# Remodelling a nanobody interface on a SnoaL-like domain

The binder covered a mixed surface of its target, built from helices, strands and the loops that join them. Much of this surface was apolar or aromatic, but acidic side chains and exposed backbone groups interrupted it, so a binder had both greasy and polar features to satisfy. The target was a SnoaL-like domain-containing protein from Ktedonobacter, and the sequence used may be only one domain of it. The binder was a nanobody, a single antibody domain that contacts its target mainly through three loops, CDR1 to CDR3.

All structures and outcomes below were computed, not measured: they are what a structure prediction model expects, and real binding may differ.

Target sequence: MSVAENKKKVLALYKAFNERDLAEIEQVFAESFVDHSTPEQAVGPEGVRTYFAMLYDAIPDLRITIDDLVAEGDRVVIRTSWRGTYAESKEAVYRSMIQIFHVGQGKIQGEWNEGGDLLPKD

Starting nanobody: QVQLQESGGGLVQAGGSLRLSCAASEHSFKVDPAGWFRQAPGKEREFVAAIARRSGSTYYADSVKGRFTISRDNAKRTQYLQMSSLKPEDTAVYYCAAMVIDVRGGSFRLHFYWGQGTQVTVSS

Folding the sequences together gives this model.
């Protein structure tokens, strides 16, 4: 698949997330998908849907904006800004995230992510 | 710290039913149980069911859909897994989980807190 098609696949994911279209998740993730940064997550679309469901429940107004996107070969690297309000505490939250997606056979096959866990405390 | 305690496991005949319970300890904090995983001997831990804390929406692994039901009692801070039409393939240690989005540590990552596990054995 072309780099351009790989980019479009990743962009479609964030569009579906912001539109709360969990059904689209099955269209973009491979059955063998692994989030290498979250080993406890279930493999494939089931784990992704569960994660997004828990995330929406905790931060109902969460919105993700795309800040940068770079792709080469079967990798797409994206920098995003995550903003929302935690429903239980009412605290506003903001984090910058970097994710590396492995895209193959027209599907997202794997992910690494960094960001919030790396920010210094002050 | 979060402490989760499972109960209700045991031995049951194929086709039978069993109800698992999971509660946070009496010293529990703000983290409530939200799901179940299981691990059979020689296999990786796998997802079984989850329930969203605010909405109550439920999610199931395909292997248990229609046979298992997750529910909760918010007043008791307890979740339940009703298992019916049990098969020998359901034999495993069942782990209660709290699945928490923790943003104070600077992460939008799902954090998992585990109970000690309860054995379910389904005999043919």
């Amino acid at each position: 698949m072309s780099v351009a098609e790989n980019k479009k696949k990743v962009l479609a994911l964030y569009k579906a997330f912001n539109e709360r279209d969990l059904a689209e998740i099955e269209q973009v993730f491979a059955e063998s998908f692994v989030d290498h940064s979250t080993p406890e997550q279930a493999v494939g679309p089931e784990g992704v849907r569960t994660y997004f469901a828990m995330l929406y429940d905790a931060i109902p107004d969460l919105r993700i904006t795309i800040d940068d996107l770079v792709a080469e070969g079967d990798r797409v690297v994206i920098r995003t800004s995550w903003r929302g309000t935690y429903a239980e505490s009412k605290e506003a939250v903001y984090r910058s995230m970097i994710q590396i997606f492995h895209v193959g056979q027209g599907k997202i096959q794997g992910e690494w992510n960094e960001g919030g866990d790396l920010l210094p405390k002050d | 710290q979060v402490q989760l305690q499972e109960s209700g496991g045991g031995l049951v005949q194929a086709g039978g039913s069993l109800r698992l319970s999971c509660a946070a300890s009496e010293h529990s904090f703000k983290v409530d149980p939200a799901g179940w995983f299981r691990q059979a001997p020689g296999k990786e831990r796998e997802f079984v069911a989850a329930i969203a804390r605010r909405s109550g929406s439920t999610y199931y692994a395909d292997s248990v859909k229609g046979r298992f039901t997750i529910s909760r009692d918010n007043a008791k801070r307890t979740q339940y897994l009703q298992m019916s039409s049990l098969k020998p393939e359901d034999t495993a240690v069942y782990y209660c989980a709290a699945m928490v989005i923790d943003v104070r540590g600077g992460s939008f990552r799902l954090h998992f807190y585990w109970g000690q596990g309860t054995q379910v054995t389904v005999s043919s």

Residues are numbered sequentially along each chain, not by an antibody scheme. In the starting model, binder CDR3 supplied most of the apolar contact. I101 lay against target Y51, L55 and A58, while F108 reached I59, L62, W82, V93 and R95. CDR2 ran along the acidic edge of the site, where R53, R54 and S55 all formed backbone hydrogen bonds to target D57. Framework residues F47 and W114 touched the target near A42, E46 and E40. This design was the first baseline.

## R53→S, V103→I and L110→P

Introduced into the binder together, R53→S in CDR2 and V103→I and L110→P in CDR3 gave an affinity that was predicted to be severely compromised. R53 had paired its charge with target E88 and bonded to D57 through its backbone; S53 only grazed D57. I103 kept the contact with V93 but not the backbone hydrogen bond to R95, and P110 kept Y51 but not M54. F108 also lost its bond to Y51. This broad loss of contacts may explain the result, but no single swap could be blamed. The baseline stayed as it was.

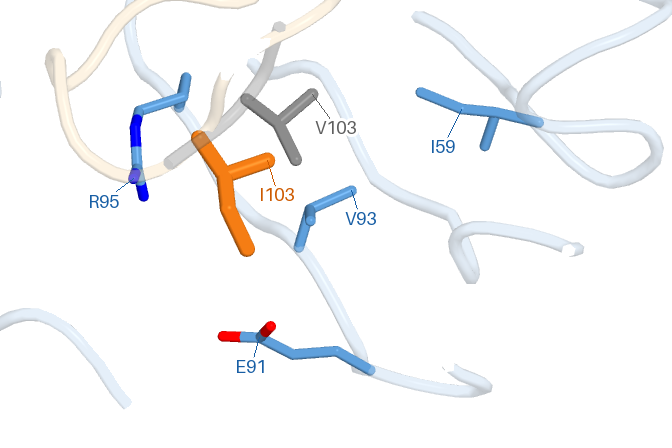
Close-up of V103→I, with the old side chain in gray, the new one in orange and target residues I59, E91, V93 and R95 in blue. Each close-up shows one of several predicted models, with close polar atoms joined by dashes; the text goes by what most predictions agree on, which may be fewer bonds.

## M99→F, R109→Q and L110→P

In the variant carrying M99→F, R109→Q and L110→P, all in CDR3, recognition of the target was predicted to be far better than in the baseline. M99 had made no lasting contact, whereas F99 lay against target Y51, M54 and L55. R109 gave up its hydrogen bonds to N113, and Q109 rested on G116. P110 exchanged M54 for L55 and R95 while keeping Y51. The binder also settled in a different position, which brought framework residues F37 and E44 onto A42 and V43. The large aromatic ring at 99 suited this apolar patch and may have helped, although the three swaps were not separated. This variant became the new baseline.

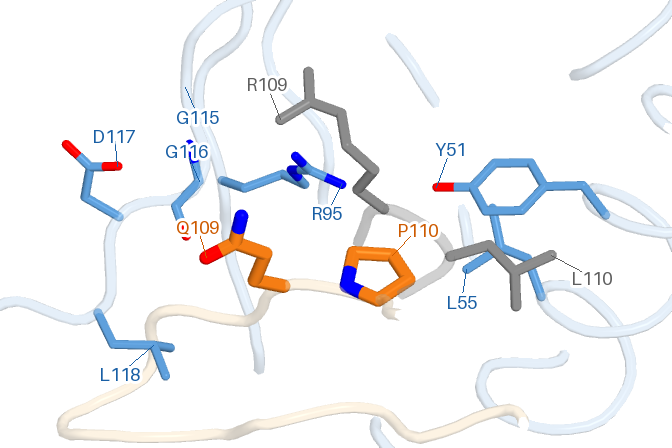
Close-up of R109→Q and L110→P, the old binder laid onto the new pose, with target residues Y51, L55, R95, G115, G116, D117 and L118.

## R54→Y, F99→I and G105→R

For R54→Y in CDR2 with F99→I and G105→R in CDR3, the predicted affinity class was strongly compromised. Y54 kept the backbone bond to target D57 and even added contacts with A58 and E88, including a hydrogen bond to E88. I99, by contrast, held only M54, where F99 had also covered Y51 and L55. Neither G105 nor R105 had a lasting target contact. The binder shifted, and F37 and E44 lost their places on A42 and V43. The smaller, non-aromatic side chain at 99 may have contributed, but the swaps came as a set. The baseline was retained.

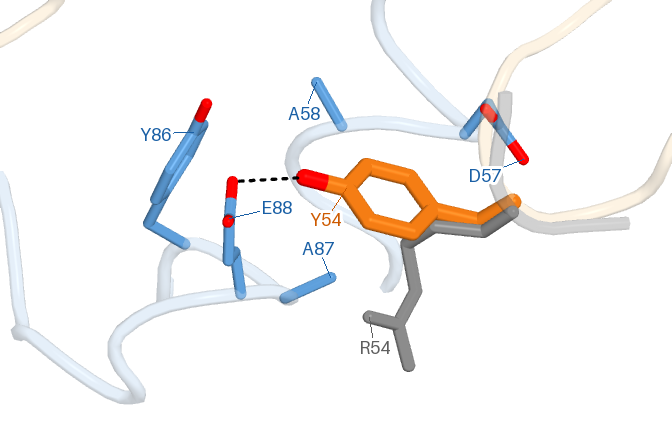
Close-up of R54→Y, with target residues D57, A58, Y86, A87 and E88.

## Y59→F, F99→V, I101→L and F108→L

The variant combining Y59→F in CDR2 with F99→V, I101→L and F108→L in CDR3 was flagged for a large possible loss of predicted affinity. In the baseline, Y59 touched target A53, F99 covered Y51, M54 and L55, and I101 met A58, I59 and Y86. F108 reached I59, L62, W82, V93, Y94 and R95, with a backbone-to-backbone hydrogen bond to Y94. The model found no placement of the variant that it trusted, so the new contacts could not be read. Trimming several apolar side chains at once may have left too little to hold the loop, though the swaps cannot be ranked. The baseline did not change.

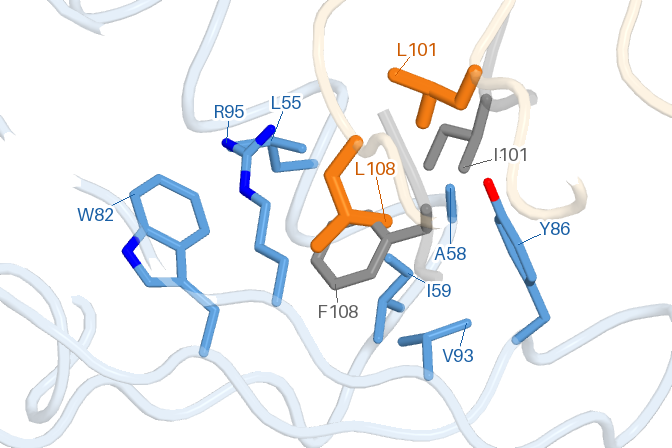
Close-up of F108→L and I101→L, with target residues L55, A58, I59, W82, Y86, V93 and R95.

## S107→L

The single swap S107→L, in CDR3, was predicted to make binding no different. S107 had only brushed target Y94, D117, L118 and L119. L107 made firmer contact with Y94 and L118, as an apolar side chain might, yet this brought no predicted benefit. The contacts do not show why. The baseline was kept.

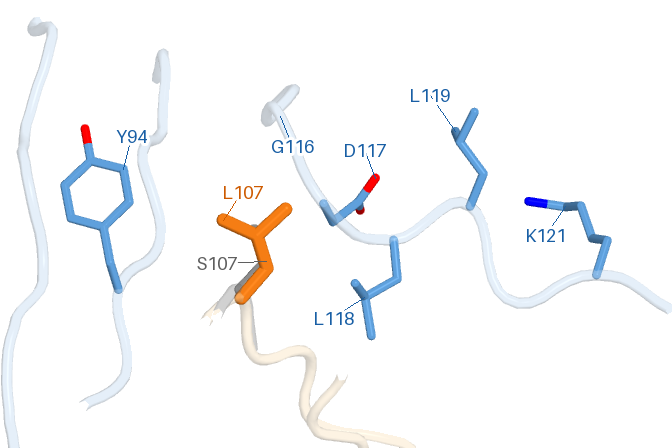
Close-up of S107→L, with target residues Y94, G116, D117, L118, L119 and K121.

## I101→V, R104→K and F108→L

Looking at I101→V, R104→K and F108→L, all in CDR3, the predicted binding verdict was plainly unfavorable. V101 kept target Y86 but lost A58 and I59. K104 gave up the contact R104 had made with L118. L108 lost the whole group of residues held by F108, along with the backbone bond to Y94, and only skimmed L118. G106 lost its own backbone bond to Y94 as well. The shorter side chains may have reached less of the apolar surface, but the shares of the three swaps remained unknown. The baseline stood.

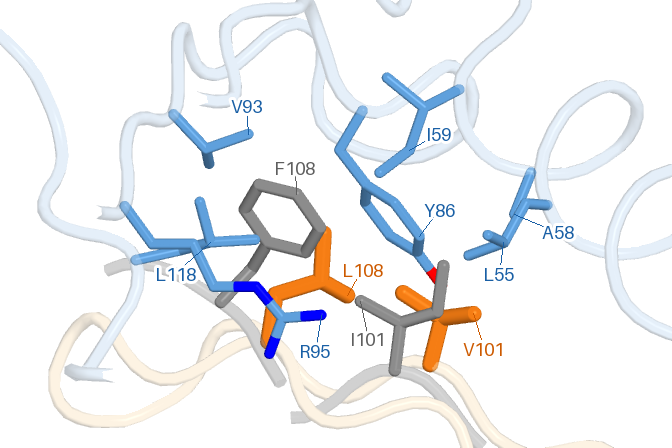
Close-up of F108→L and I101→V, with target residues L55, A58, I59, Y86, V93, R95 and L118.

## R53→S, D102→L, V103→I and F108→W

Introduced into the binder together, R53→S in CDR2 and D102→L, V103→I and F108→W in CDR3 gave an affinity that was predicted to be compromised. S53 kept the backbone bond to target D57 but lost the salt bridge with E88. L102 moved from L118 to L119, and I103 added E91 to its contacts with Y86 and V93. W108 kept every partner of F108 and gained L55 and further hydrogen bonds to W82 and R95. The contacts therefore do not explain the loss, and the swaps were not separated. The baseline was unchanged.

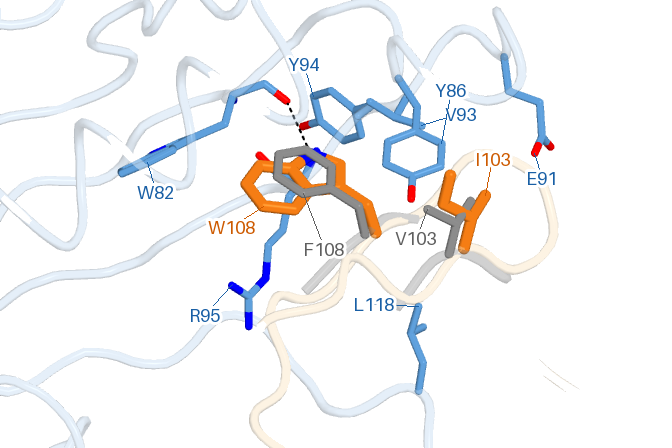
Close-up of F108→W and V103→I, with target residues W82, Y86, E91, V93, Y94, R95 and L118.

## R53→Q

In the R53→Q variant, a single change in CDR2, recognition of the target was predicted to be about equal to that of the baseline. Uncharged Q53 could not keep the salt bridge that R53 had formed with target E88, but its backbone still bonded to D57. The salt bridge thus appeared to add little in the model. The baseline was kept.

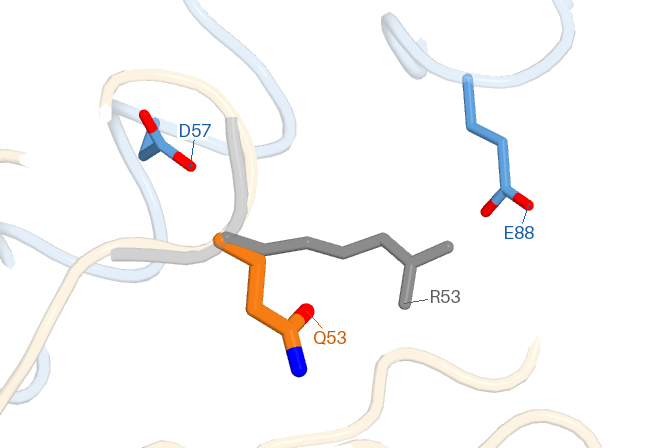
Close-up of R53→Q, with target residues D57 and E88.

## G105→L

For G105→L, alone in CDR3, the predicted affinity class was strongly compromised. Neither G105 nor L105 had a lasting contact with the target, so the effect had to be indirect. The binder shifted: F37 and E44 left target A42 and V43, F47 left E46, and K65 came close to R49, which carries the same charge. A bulky side chain in place of glycine may have disturbed the loop. The baseline was retained.

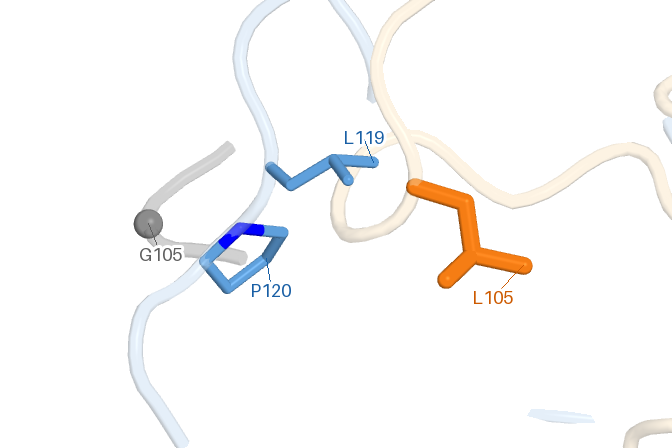
Close-up of G105→L, the old binder laid onto the new pose, with target residues L119 and P120.

## I51→V

I51→V, a single swap in CDR2, was flagged as a possible no-op for predicted affinity. Both I51 and V51 only grazed target M54. The two side chains are similarly apolar and differ little in size, which fits the result. The baseline did not move.

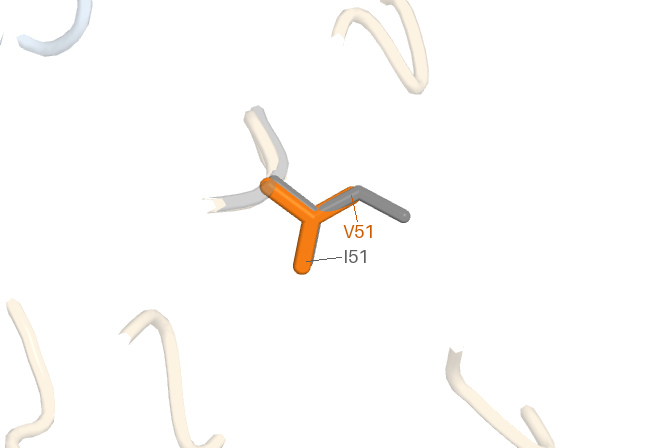
Close-up of I51→V, with no target residue close enough to be drawn.

## D102→L

The single swap D102→L, in CDR3, was predicted to make binding stronger, by a plain margin. D102 had rested on target L118; L102 lay against L119 instead. Nearby, Q109 gained hydrogen bonds to D117 and to the backbone of L118, and F112 reached Q41, while E44 lost V43. An apolar leucine probably suited this leucine-rich stretch better than a charged aspartate. The variant became the new baseline.

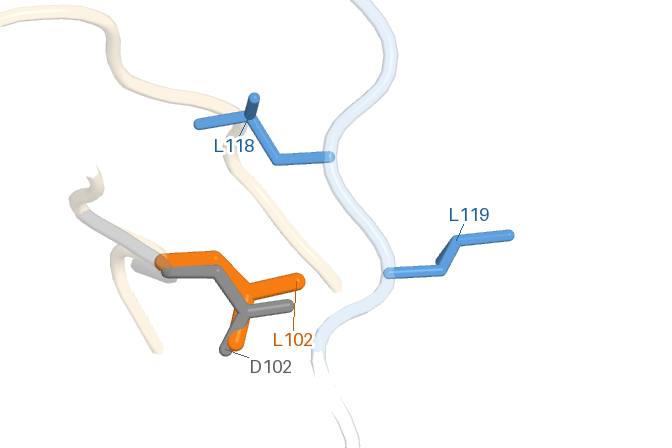
Close-up of D102→L, with target residues L118 and L119.

## A52→L, I101→F and S107→P

Looking at A52→L in CDR2 with I101→F and S107→P in CDR3, the predicted binding verdict was strongly unfavorable. L52 added target A53 and M54 to the D57 contact of A52, and F101 took up L55 in place of I59. P107 merely brushed D117, where S107 had brushed Y94 and L118. The binder shifted, F99 lost Y51 and L55, and V103 lost V93. Proline's rigidity may have disturbed the loop, but the swaps were not tested apart. The baseline was kept.

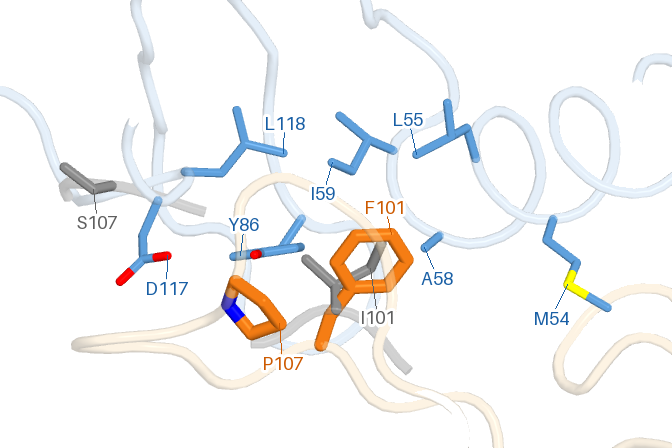
Close-up of I101→F and S107→P, with target residues M54, L55, A58, I59, Y86, D117 and L118.

## F108→L

Introduced into the binder alone, F108→L in CDR3 gave an affinity that was predicted to be severely compromised. F108 had covered target I59, W82, V93, Y94 and R95 and shared a backbone hydrogen bond with Y94. L108 kept only V93 of these, turned to Y86 and L118, and moved its backbone bond to L118. Q109 then lost its contact with L118 and its hydrogen bond to that residue's backbone, which may be part of the reason. The baseline was unchanged.

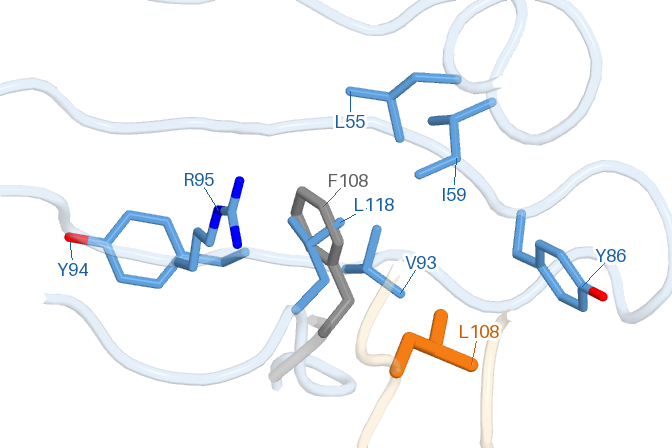
Close-up of F108→L, with target residues L55, I59, Y86, V93, Y94, R95 and L118.

## A34→G

In the A34→G variant, a single change in CDR1, recognition of the target was predicted to be about equal to that of the baseline. Both A34 and G34 made only passing contact with target M54, so little was lost with the small methyl group. R45 gained a hydrogen bond to the backbone of E40, without visible benefit. The baseline stayed in place.

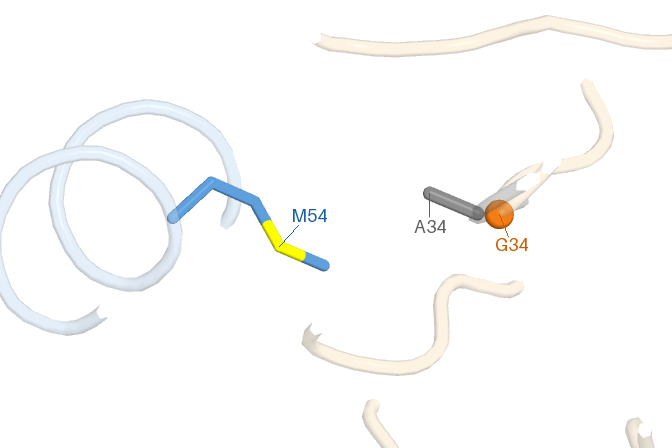
Close-up of A34→G, with target residue M54.

## F108→Q

For F108→Q, again a single swap in CDR3, the predicted affinity class was essentially unaltered. Q108 lost all the contacts of F108, including the backbone bond to target Y94, and bonded to D117 through its own backbone. Q109 and P110 also gained backbone hydrogen bonds, to D117 and Y51. These new polar links may have offset the lost aromatic contact. The baseline was kept.

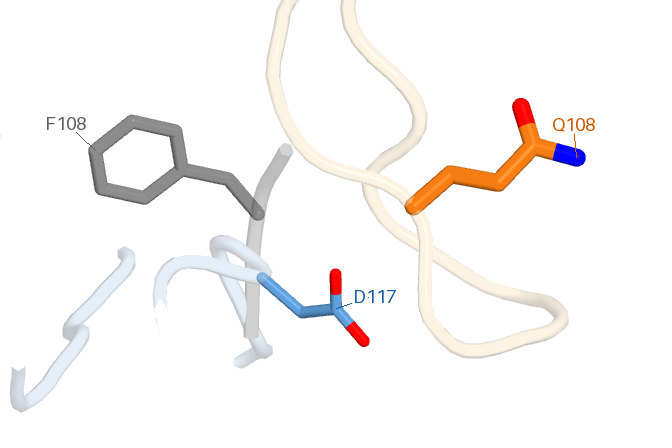
Close-up of F108→Q, the old binder laid onto the new pose, with target residue D117.

## A50→Q, Y59→L and F99→M

The variant with A50→Q and Y59→L in CDR2 and F99→M in CDR3 was flagged for a large possible loss of predicted affinity. Q50 rested on target M54, which A50 had only grazed. L59 left A53 for R49, while M99 kept all three partners of F99: Y51, M54 and L55. Elsewhere, S55 lost a hydrogen bond to D57, and D62 lost its backbone bond to E46. Those lost bonds may have mattered, but the swaps could not be told apart. The baseline was retained.

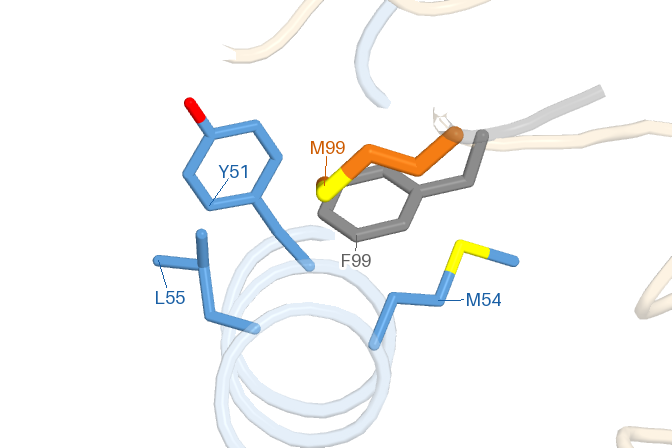
Close-up of F99→M, with target residues Y51, M54 and L55.

## A50→S, S107→R and F108→L

Together, A50→S in CDR2 and S107→R and F108→L in CDR3 were predicted to make binding much weaker. S50 and R107 made only fleeting contacts, with target T50 and Y94 respectively, much as A50 and S107 had. L108 kept V93, R95 and the backbone bond to Y94 but lost I59 and W82. Q109 again lost its hold on L118. Since F108→L alone had brought a large predicted loss on this same baseline, it probably contributed here. The baseline stood.

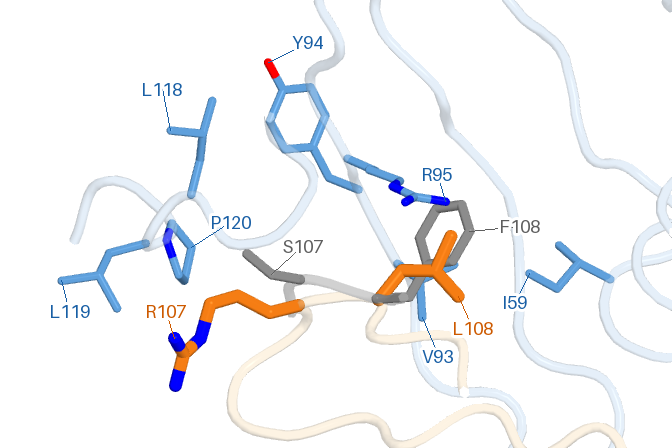
Close-up of F108→L and S107→R, with target residues I59, V93, Y94, R95, L118, L119 and P120.

## K30→T, P33→A, A52→L and H111→Y

Looking at K30→T and P33→A in CDR1, A52→L in CDR2 and H111→Y in CDR3, the predicted binding verdict was plainly favorable. K30 and P33 had made no lasting contact, whereas T30 touched target E88 and A33 touched M54. L52 extended from D57 to A53 and M54, and Y111 kept the contact of H111 with L119. Unchanged D32 now met A58 and Y86, with a hydrogen bond to Y86. The added apolar contact around M54 may have helped, but credit could not be divided among the four swaps. This variant became the new baseline.

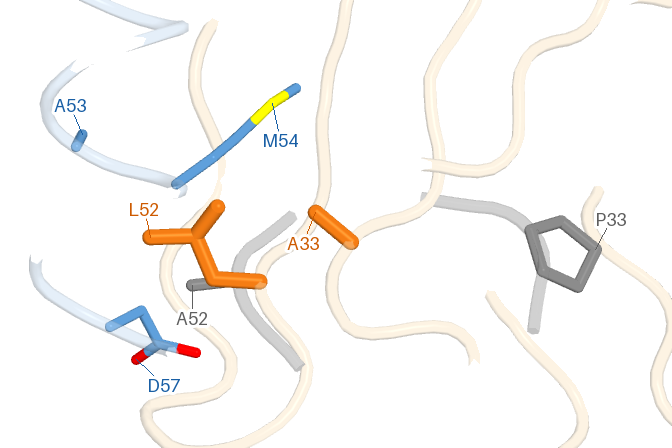
Close-up of A52→L and P33→A, with target residues A53, M54 and D57.

## The resulting design

No later variant replaced this one, so it was the best design overall, with a predicted affinity far better than that of the starting nanobody. It carried M99→F, R109→Q, L110→P, D102→L, K30→T, P33→A, A52→L and H111→Y, and the model was confident of its interface.

Final nanobody: QVQLQESGGGLVQAGGSLRLSCAASEHSFTVDAAGWFRQAPGKEREFVAAILRRSGSTYYADSVKGRFTISRDNAKRTQYLQMSSLKPEDTAVYYCAAFVILVRGGSFQPYFYWGQGTQVTVSS

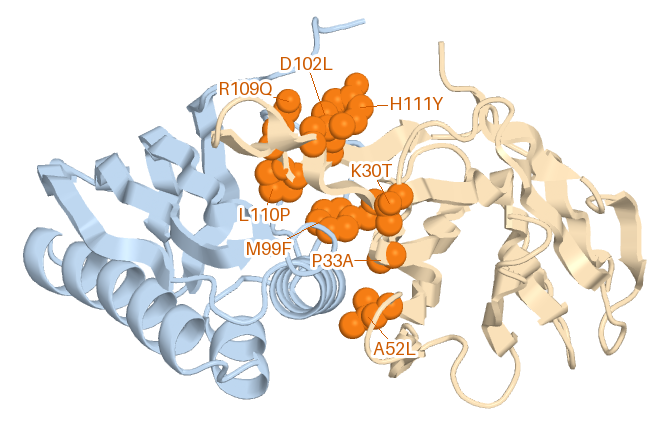
The whole final complex, with the target in pale blue, the binder in pale orange and the side chains that differ from the start as orange spheres.

## What this target wants from a binder

The predictions favored a CDR3 that presents apolar side chains to two areas of the target. At binder position 99, phenylalanine covered Y51, M54 and L55. It arrived with other swaps, and isoleucine, valine and methionine appeared only in losing combinations, so the preference is likely but not isolated. Position 102 gave the clearest lesson: leucine alone improved on aspartate beside L118 and L119. Isoleucine at 101 was never bettered, though its replacements were always tested in company.

Position 108 resisted a simple rule. Leucine was strongly disfavored on its own, yet glutamine was tolerated, apparently through a different set of polar contacts. Phenylalanine remained a sound choice, and tryptophan was seen only in a losing combination. Glutamine at 109 bonded to D117 and the neighboring backbone in the final model and seems worth keeping.

In CDR2, the predictions favored keeping the backbone hydrogen bonds to D57, while the charge at position 53 appeared dispensable, since glutamine served about as well as arginine. Leucine at 52 reached M54, but it featured in one losing and one winning set, so its value depends on context or remains unproven. The small CDR1 residues T30 and A33 carry similar doubt.

The clearest things to avoid were leucine at 108 and a bulky side chain at 105, where glycine touched nothing yet its replacement by leucine was costly. Positions 34, 51 and 107 tolerated the single swaps tried there and offered little to gain. More contacts did not reliably mean stronger predicted binding; what the predictions favored was apolar contact that left the loop and its hydrogen bonds undisturbed.